Designing a minibinder against a plant mitogen-activated protein kinase 1

The target is mitogen-activated protein kinase 1 from green plants (Viridiplantae).

Target sequence: MRRAAWVGPVGARGSAKNLDNQEKVAIKKIANAFDNVIDAKRTLREIMLLRHLGHENIVTIKDIIPPTHRDAFKDLYVVYELMDTDLHQIIRSPQPLSNDHSQYFLYQLLRGLKYIHSANILHRDLKPSNLLVNANCDLKICDFGLARTRCV

Starting binder sequence: MKFDPSDPKGFLLMMIAIIIYFEERGAFYAEGLEQVVMRRKRSGKPLTLEEFMAALERAEEEDRRRRRR

Modelled complex:
């Protein structure tokens, strides 16, 4: 397995470059990921769900950087594909949105939801800020920390 | 916050709010709804609120029937 090398800031959230393949990625820092059992279980559930799910309208985990020995069991770093913005920011922007783009975003949301519904999953935290968008207007659902199987 | 169905941003927000409401009720609605939205996209005709609501209610009813079987 090739090891990624990070260039750029590593904070709560930031972009980085995988030096092995020159791919730009987003890194989410989950501070004190193991301090609270409830929060740790939610984080694990999200990671397990996203690694199991595979769809073009669902955010992809590219890597998980484990705690170092000295920093053990404090912070967790999750590597995602890089997305440029989200629907909350697009809607608040002064730049107008065309009817075609609006319907395209709605369609992609429903494609992603169709997929997770077929897996018997409810997201349970849908909101515009959890609908990530890249420069090509691709939409991806993120933040599965509250997701549940139905009828549990 | 105000929703304006004649404005594309307002329409999108309203559709998302309706989707959130049905997701909170535990309904699986997206397959039927995705088909309607895809059909309108292909035809070039704009999606209306009435069509969206009708498709959503139909999908919720079908899901309810599946859960009772």
């Amino acid at each position: 397995m090739r090891r990624a090398a990070w260039v750029g800031p590593v904070g709560a959230r930031g972009s980085a470059k995988n030096l092995d393949n020159q791919e730009k990625v987003a890194i989410k820092k989950i501070a004190n990921a193991f301090d609270n059992v409830i929060d740790a279980k939610r984080t694990l559930r999200e990671i397990m769900l996203l690694r199991h799910l595979g769809h073009e309208n669902i955010v992809t985990i590219k890597d998980i950087i484990p705690p170092t020995h000295r920093d053990a069991f404090k912070d967790l770093y999750v590597v995602y594909e890089l997305m440029d913005t989200d629907l909350h920011q697009i809607i608040r922007s002064p730049q107008p949105l065309s009817n075609d783009h609006s319907q395209y975003f709605l369609y992609q949301l429903l494609r992603g939801l169709k997929y997770i519904h077929s897996a018997n999953i409810l997201h349970r935290d849908l909101k515009p800020s959890n609908l990530l968008v890249n420069a090509n207007c691709d939409l991806k659902i993120c933040d599965f920390g509250l997701a549940r199987t139905r009828c549990v | 916050m105000k929703f304006d169905p004649s404005d594309p941003k307002g329409f999108l927000l309203m559709m998302i709010a309706i989707i959130i409401y049905f997701e909170e009720r535990g309904a699986f609605y997206a397959e039927g709804l995705e088909q309607v939205v895809m059909r309108r996209k292909r035809s070039g005709k704009p999606l209306t609120l009435e069509e969206f609501m009708a498709a959503l209610e139909r999908a919720e009813e079908e899901d309810r029937r599946r859960r009772r079987r």

All structures and binding effects described here are computed predictions, not measurements.

The first variant has lysine in place of Leu33, a residue in the binder's second helix that rests against target Leu110. It is predicted to bind much worse than the starting design, and no reliable bound arrangement emerges. The likely cause is the cost of burying a charge against a hydrophobic side chain.

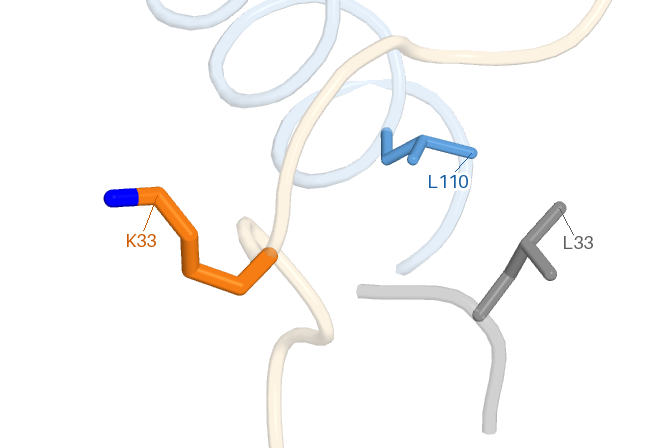
Lysine in place of Leu33, overlaid on the earlier pose near target Leu110, with the old side chain gray, the new one orange and target residues blue. Here and below, any dashes link polar atoms that lie close in one sampled model; the text counts only contacts that most of the models share.

The next variant combines alanine in place of Glu23, histidine in place of Leu33 and glutamate in place of Lys45. Glu23, in the first helix, touches target Leu122 and Leu126 and hydrogen-bonds to the backbone of target His123. Leu33 meets target Leu110, and Lys45, in a loop, grazes target Gln103. Predicted binding is much worse, with no dependable pose. Losing the leucine may contribute, but the substitutions cannot be separated.

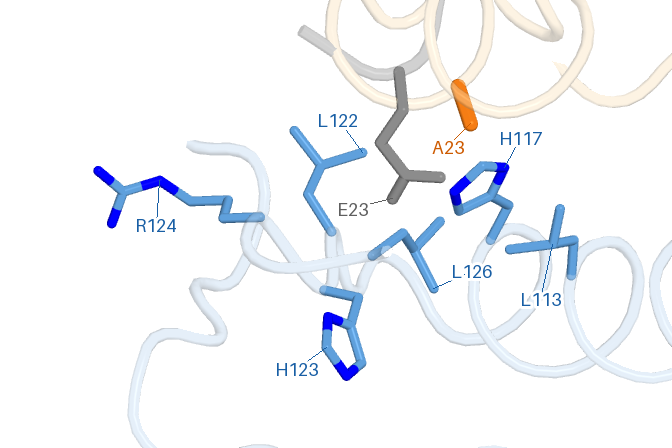
Alanine in place of Glu23, with target Leu113, His117, Leu122, His123, Arg124 and Leu126.

Valine in place of Leu12 comes with isoleucine in place of Phe28 and alanine in place of Glu34. Leu12, in the first helix, contacts target Leu87, Phe105 and Leu106. Phe28, in a loop, lies against target His117, Asn120, Ile121, Leu122 and Arg150. Glu34, in the second helix, touches target Tyr107, Leu110 and Arg111 and forms a salt bridge with target Lys114. This variant is predicted to bind much worse, and its placement is uncertain. Each new side chain is smaller, which probably leaves gaps.

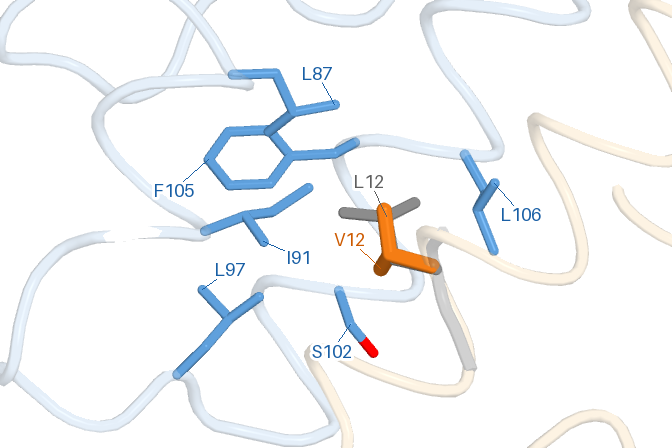
Valine in place of Leu12, with target Leu87, Ile91, Leu97, Ser102, Phe105 and Leu106.

Another variant has proline in place of Lys41, which sits in the second helix against target Tyr104. It is predicted to bind much worse. The proline only brushes target Gln103, and binder residues 28 to 30 lose contacts with target Leu113, His117 and Ile121, although Leu12 and Glu23 gain some elsewhere. Proline cannot donate a backbone hydrogen bond and may distort the helix.

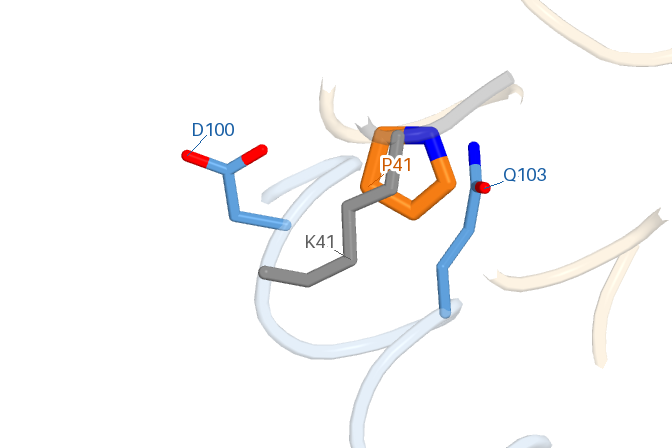
Proline in place of Lys41, with the old binder overlaid on the new pose near target Asp100 and Gln103.

Valine in place of Phe28, leucine in place of Ala30 and lysine in place of Leu33 are tried together. Phe28 covers the patch around target Leu122, Ala30 sits against target Leu113 and Lys114, and Leu33 touches target Leu110. The variant is predicted to bind much worse and has no trustworthy pose. Lys33 does this alone, so little can be learned about the other substitutions.

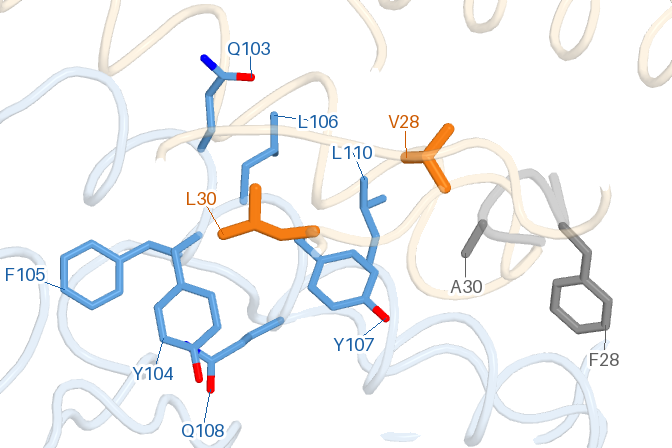
Leucine in place of Ala30 and valine in place of Phe28, overlaid on the earlier pose, with target Gln103 through Gln108 and Leu110.

The next combination is glutamate in place of Leu13, proline in place of Lys41 and tyrosine in place of Leu47. Leu13, in the first helix, touches target Ile91, Lys41 touches target Tyr104, and loop residue Leu47 lightly meets target Gln103 and Leu106. Binding is predicted to be much worse, without a clear docking position. The proline could account for this, and a charge beside target Ile91 may add to it.

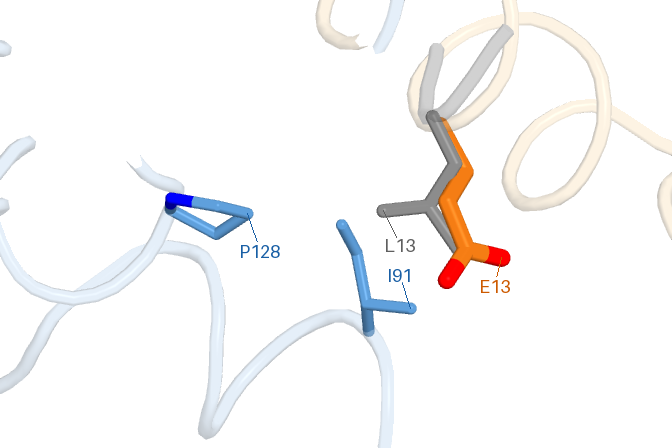
Glutamate in place of Leu13, with target Ile91 and Pro128.

Alanine in place of Glu34 is now tried alone, at the residue that pairs with target Lys114 and lies along target Tyr107, Leu110 and Arg111. This variant is predicted to bind worse. Of those partners, alanine keeps only Leu110. Glutamate probably contributes both its charge, beside a basic patch, and the packing of its longer side chain.

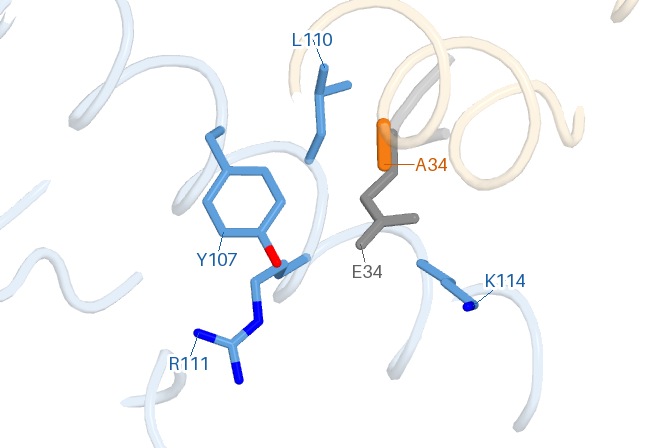
Alanine in place of Glu34, with target Tyr107, Leu110, Arg111 and Lys114.

In the first helix, a variant carries glutamine in place of Lys9, serine in place of Leu12 and glutamine in place of Glu23. Lys9 hydrogen-bonds to the backbone of target Ile90, Ser93 and Gln95. Leu12 fits against target Leu87, Phe105 and Leu106, and Glu23 bonds to the backbone of target His123. The prediction is much worse binding, with no settled pose. Glutamine may be a poor substitute for lysine among backbone carbonyls, and serine offers little hydrophobic surface, but neither effect is isolated.

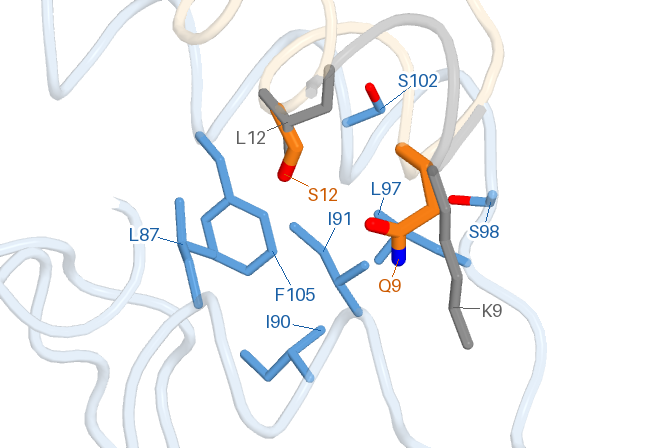
Glutamine in place of Lys9 and serine in place of Leu12, overlaid on the earlier pose, with target Leu87, Ile90, Ile91, Leu97, Ser98, Ser102 and Phe105.

Proline in place of Glu31 changes a residue early in the second helix that touches target Lys114. The variant is predicted to bind worse. Proline keeps that contact, but nearby Phe28 loses target Asn120, Ile121 and Leu122. The stiffer backbone may shift the preceding loop.

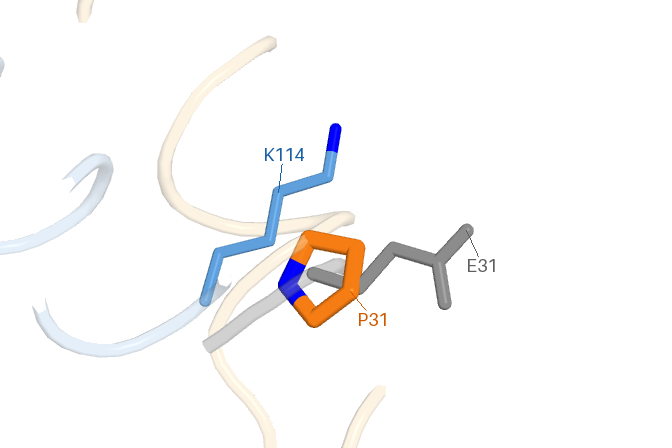
Proline in place of Glu31, with target Lys114.

Aspartate in place of Met15 alters a first-helix residue resting on target Leu106. Predicted binding is much worse, and the binder cannot be placed reliably. A short, charged side chain is probably ill suited to this hydrophobic surface.

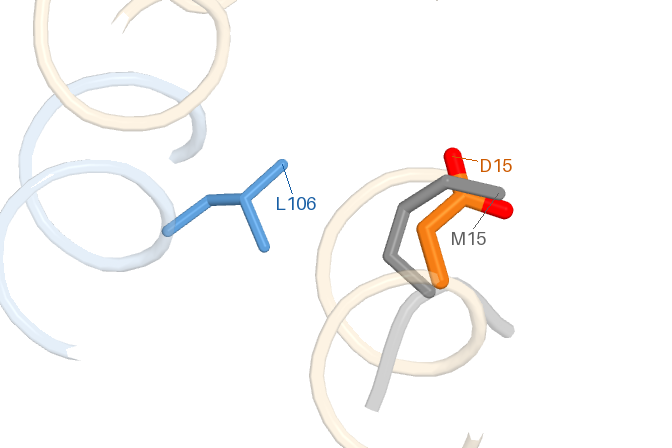
Aspartate in place of Met15, overlaid on the earlier pose near target Leu106.

Serine in place of Leu33 returns to the contact with target Leu110. This variant is predicted to bind much worse, again with no credible pose. Since a small neutral polar residue fares as poorly as lysine, the position seems to need hydrophobic bulk.

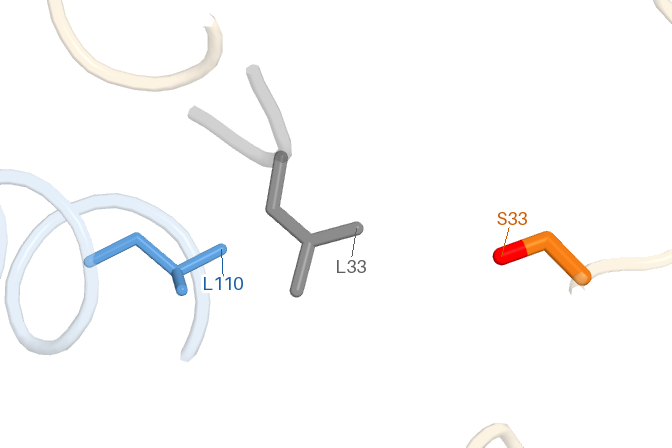
Serine in place of Leu33, overlaid on the earlier pose near target Leu110.

The following variant has leucine in place of Glu23, aspartate in place of Phe28 and tyrosine in place of Arg67. Glu23 bonds to the backbone of target His123, and both it and Phe28 touch target Leu122. Arg67, in the third helix, lies against the like-charged target Arg150. The variant is predicted to bind much worse and finds no convincing pose. Any relief of charge repulsion may be outweighed by losing the aromatic ring and the hydrogen bond.

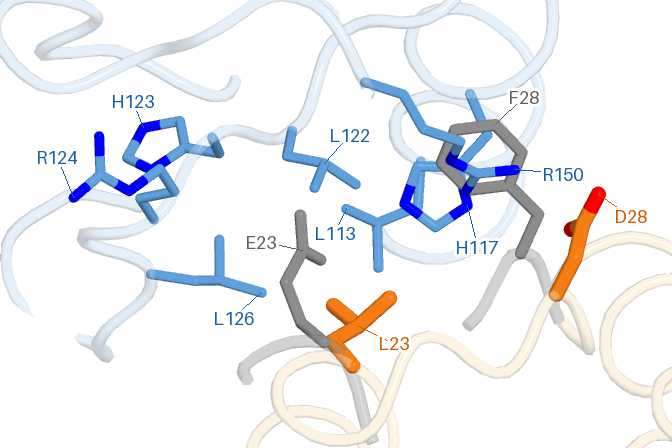
Leucine in place of Glu23 and aspartate in place of Phe28, with target Leu113, His117, Leu122, His123, Arg124, Leu126 and Arg150.

Methionine in place of Lys41 revisits the contact with target Tyr104. This variant is predicted to bind better and becomes the best design so far. Met41 packs against target Gln103, Tyr104 and Tyr107, and binder Leu47 gains a backbone hydrogen bond to target Gln103. A flexible, uncharged side chain probably settles more easily against the tyrosines and, unlike proline, suits the helix.

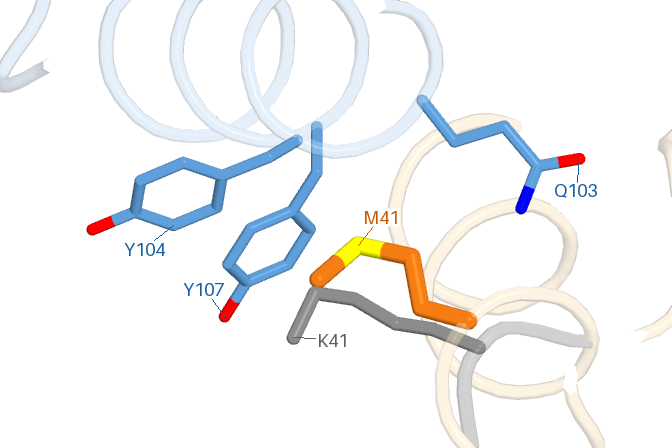
Methionine in place of Lys41, with target Gln103, Tyr104 and Tyr107.

With Met41 retained, a variant adds tryptophan in place of Met15, alanine in place of Glu34 and glutamate in place of Lys45. The old residues meet target Leu106, Lys114 and, faintly, Gln103, respectively. It is predicted to bind much worse than the best design so far. Trp15 still touches target Leu106, but Ala34 only skims target Tyr107, and the salt bridge and Leu47's hydrogen bond are gone. Ala34 is unfavorable alone and probably explains part of the drop.

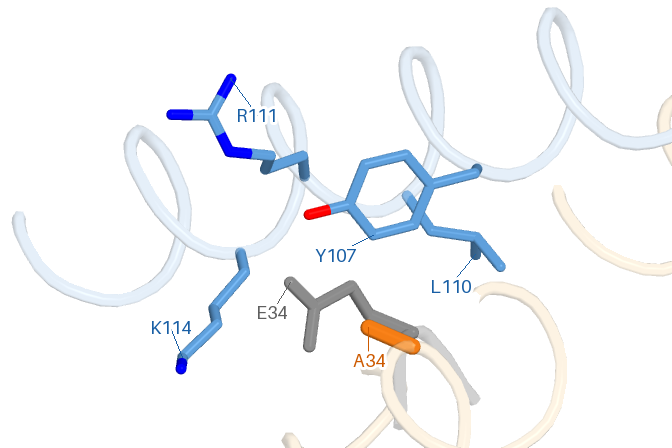
Alanine in place of Glu34, with target Tyr107, Leu110, Arg111 and Lys114.

Next comes valine in place of Glu23. In the Met41 design, this glutamate hydrogen-bonds to target His117 and the His123 backbone and touches target Leu122 and Leu126. The variant is predicted to bind worse. Valine makes no lasting target contact, which suggests that the site favors a side chain able to hydrogen-bond.

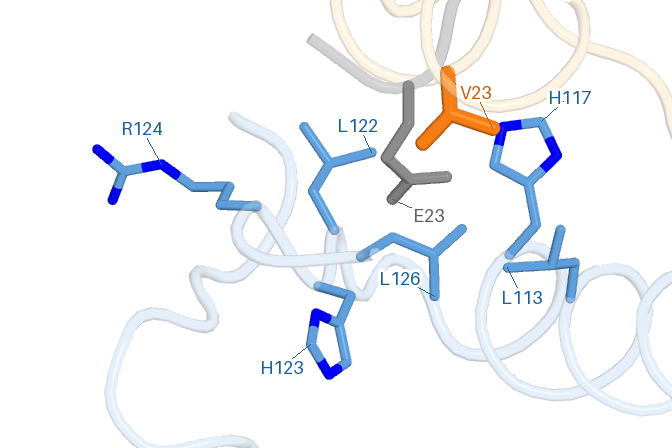
Valine in place of Glu23, with target Leu113, His117, Leu122, His123, Arg124 and Leu126.

Another variant has aspartate in place of Glu23, tyrosine in place of Ala27 and arginine in place of Met38. Glu23 has the contacts just described, loop residue Ala27 grazes target His117, Leu122 and Arg150, and Met38, in the second helix, touches target Tyr107. It is predicted to bind better, and all these substitutions join Met41 in the best design so far. Asp23 bonds to the backbone of target Arg124 and touches target Leu126, while Tyr27 and Arg38 keep their predecessors' partners. Binder Ala30 gains packing and a backbone hydrogen bond with target His117. The shorter acid may let this region sit closer, but no single substitution can be credited.

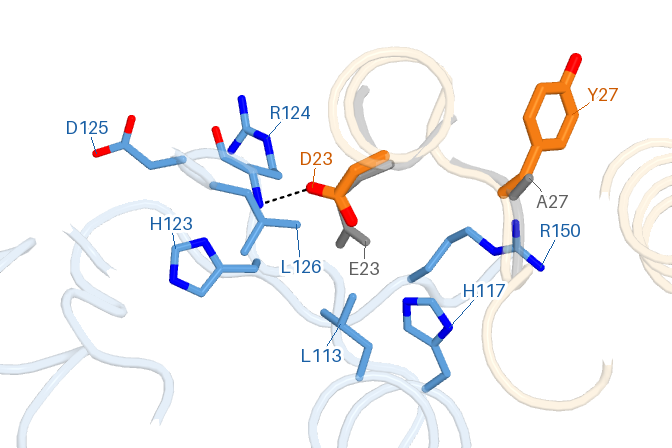
Aspartate in place of Glu23 and tyrosine in place of Ala27, with target Leu113, His117, His123, Arg124, Asp125, Leu126 and Arg150.

On that design, tryptophan in place of Met15 is tried alone, at the contact with target Leu106. Binding is predicted to be much worse. Tryptophan still touches that leucine, so the contacts do not explain the result. Its rigid ring may simply be too bulky.

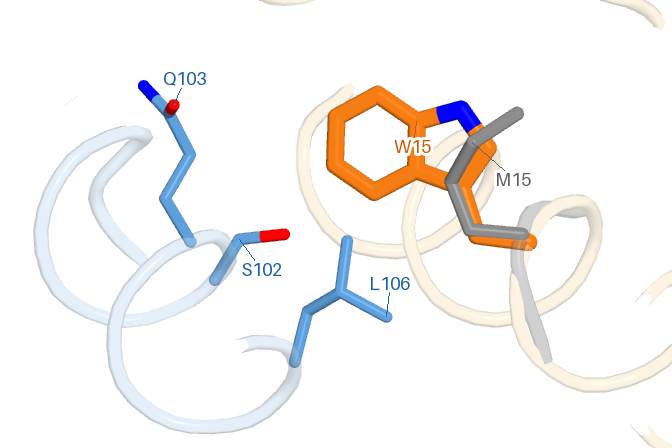
Tryptophan in place of Met15, with target Ser102, Gln103 and Leu106.

The best design overall carries Asp23, Tyr27, Arg38 and Met41. It is predicted to bind much better than the starting design, and its modelled interface is well defined.

Final binder sequence: MKFDPSDPKGFLLMMIAIIIYFDERGYFYAEGLEQVVRRRMRSGKPLTLEEFMAALERAEEEDRRRRRR

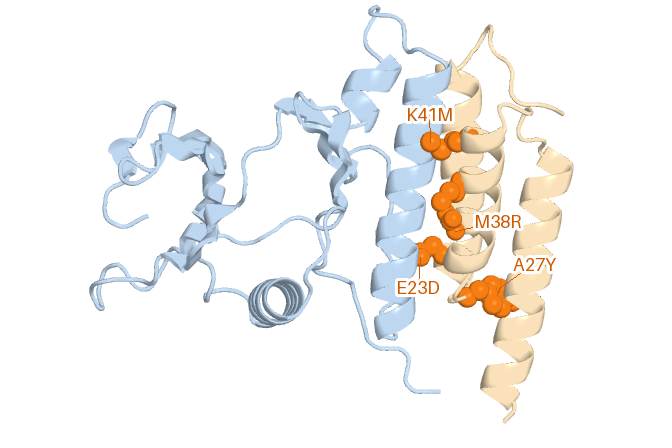
The final complex, with the target pale blue, the binder pale orange and side chains that differ from the start as orange spheres.

For this target, the predictions favor medium-sized hydrophobic side chains over its Leu106 and Leu110, especially binder Met15 and Leu33, and a flexible nonpolar residue at binder position 41 against its Tyr104 and Tyr107. They favor an acid at binder position 34 beside target Lys114, and a hydrogen-bonding acid at position 23 near the backbone of target His123 and Arg124. Binder Lys9, Leu12, Leu13 and Phe28 also carry the modelled interface and seem worth keeping, though they change only in combinations. The predictions disfavor polar or charged residues at binder position 33, charge or great bulk at 15, trimming Glu34 to alanine, and proline at 31 or 41.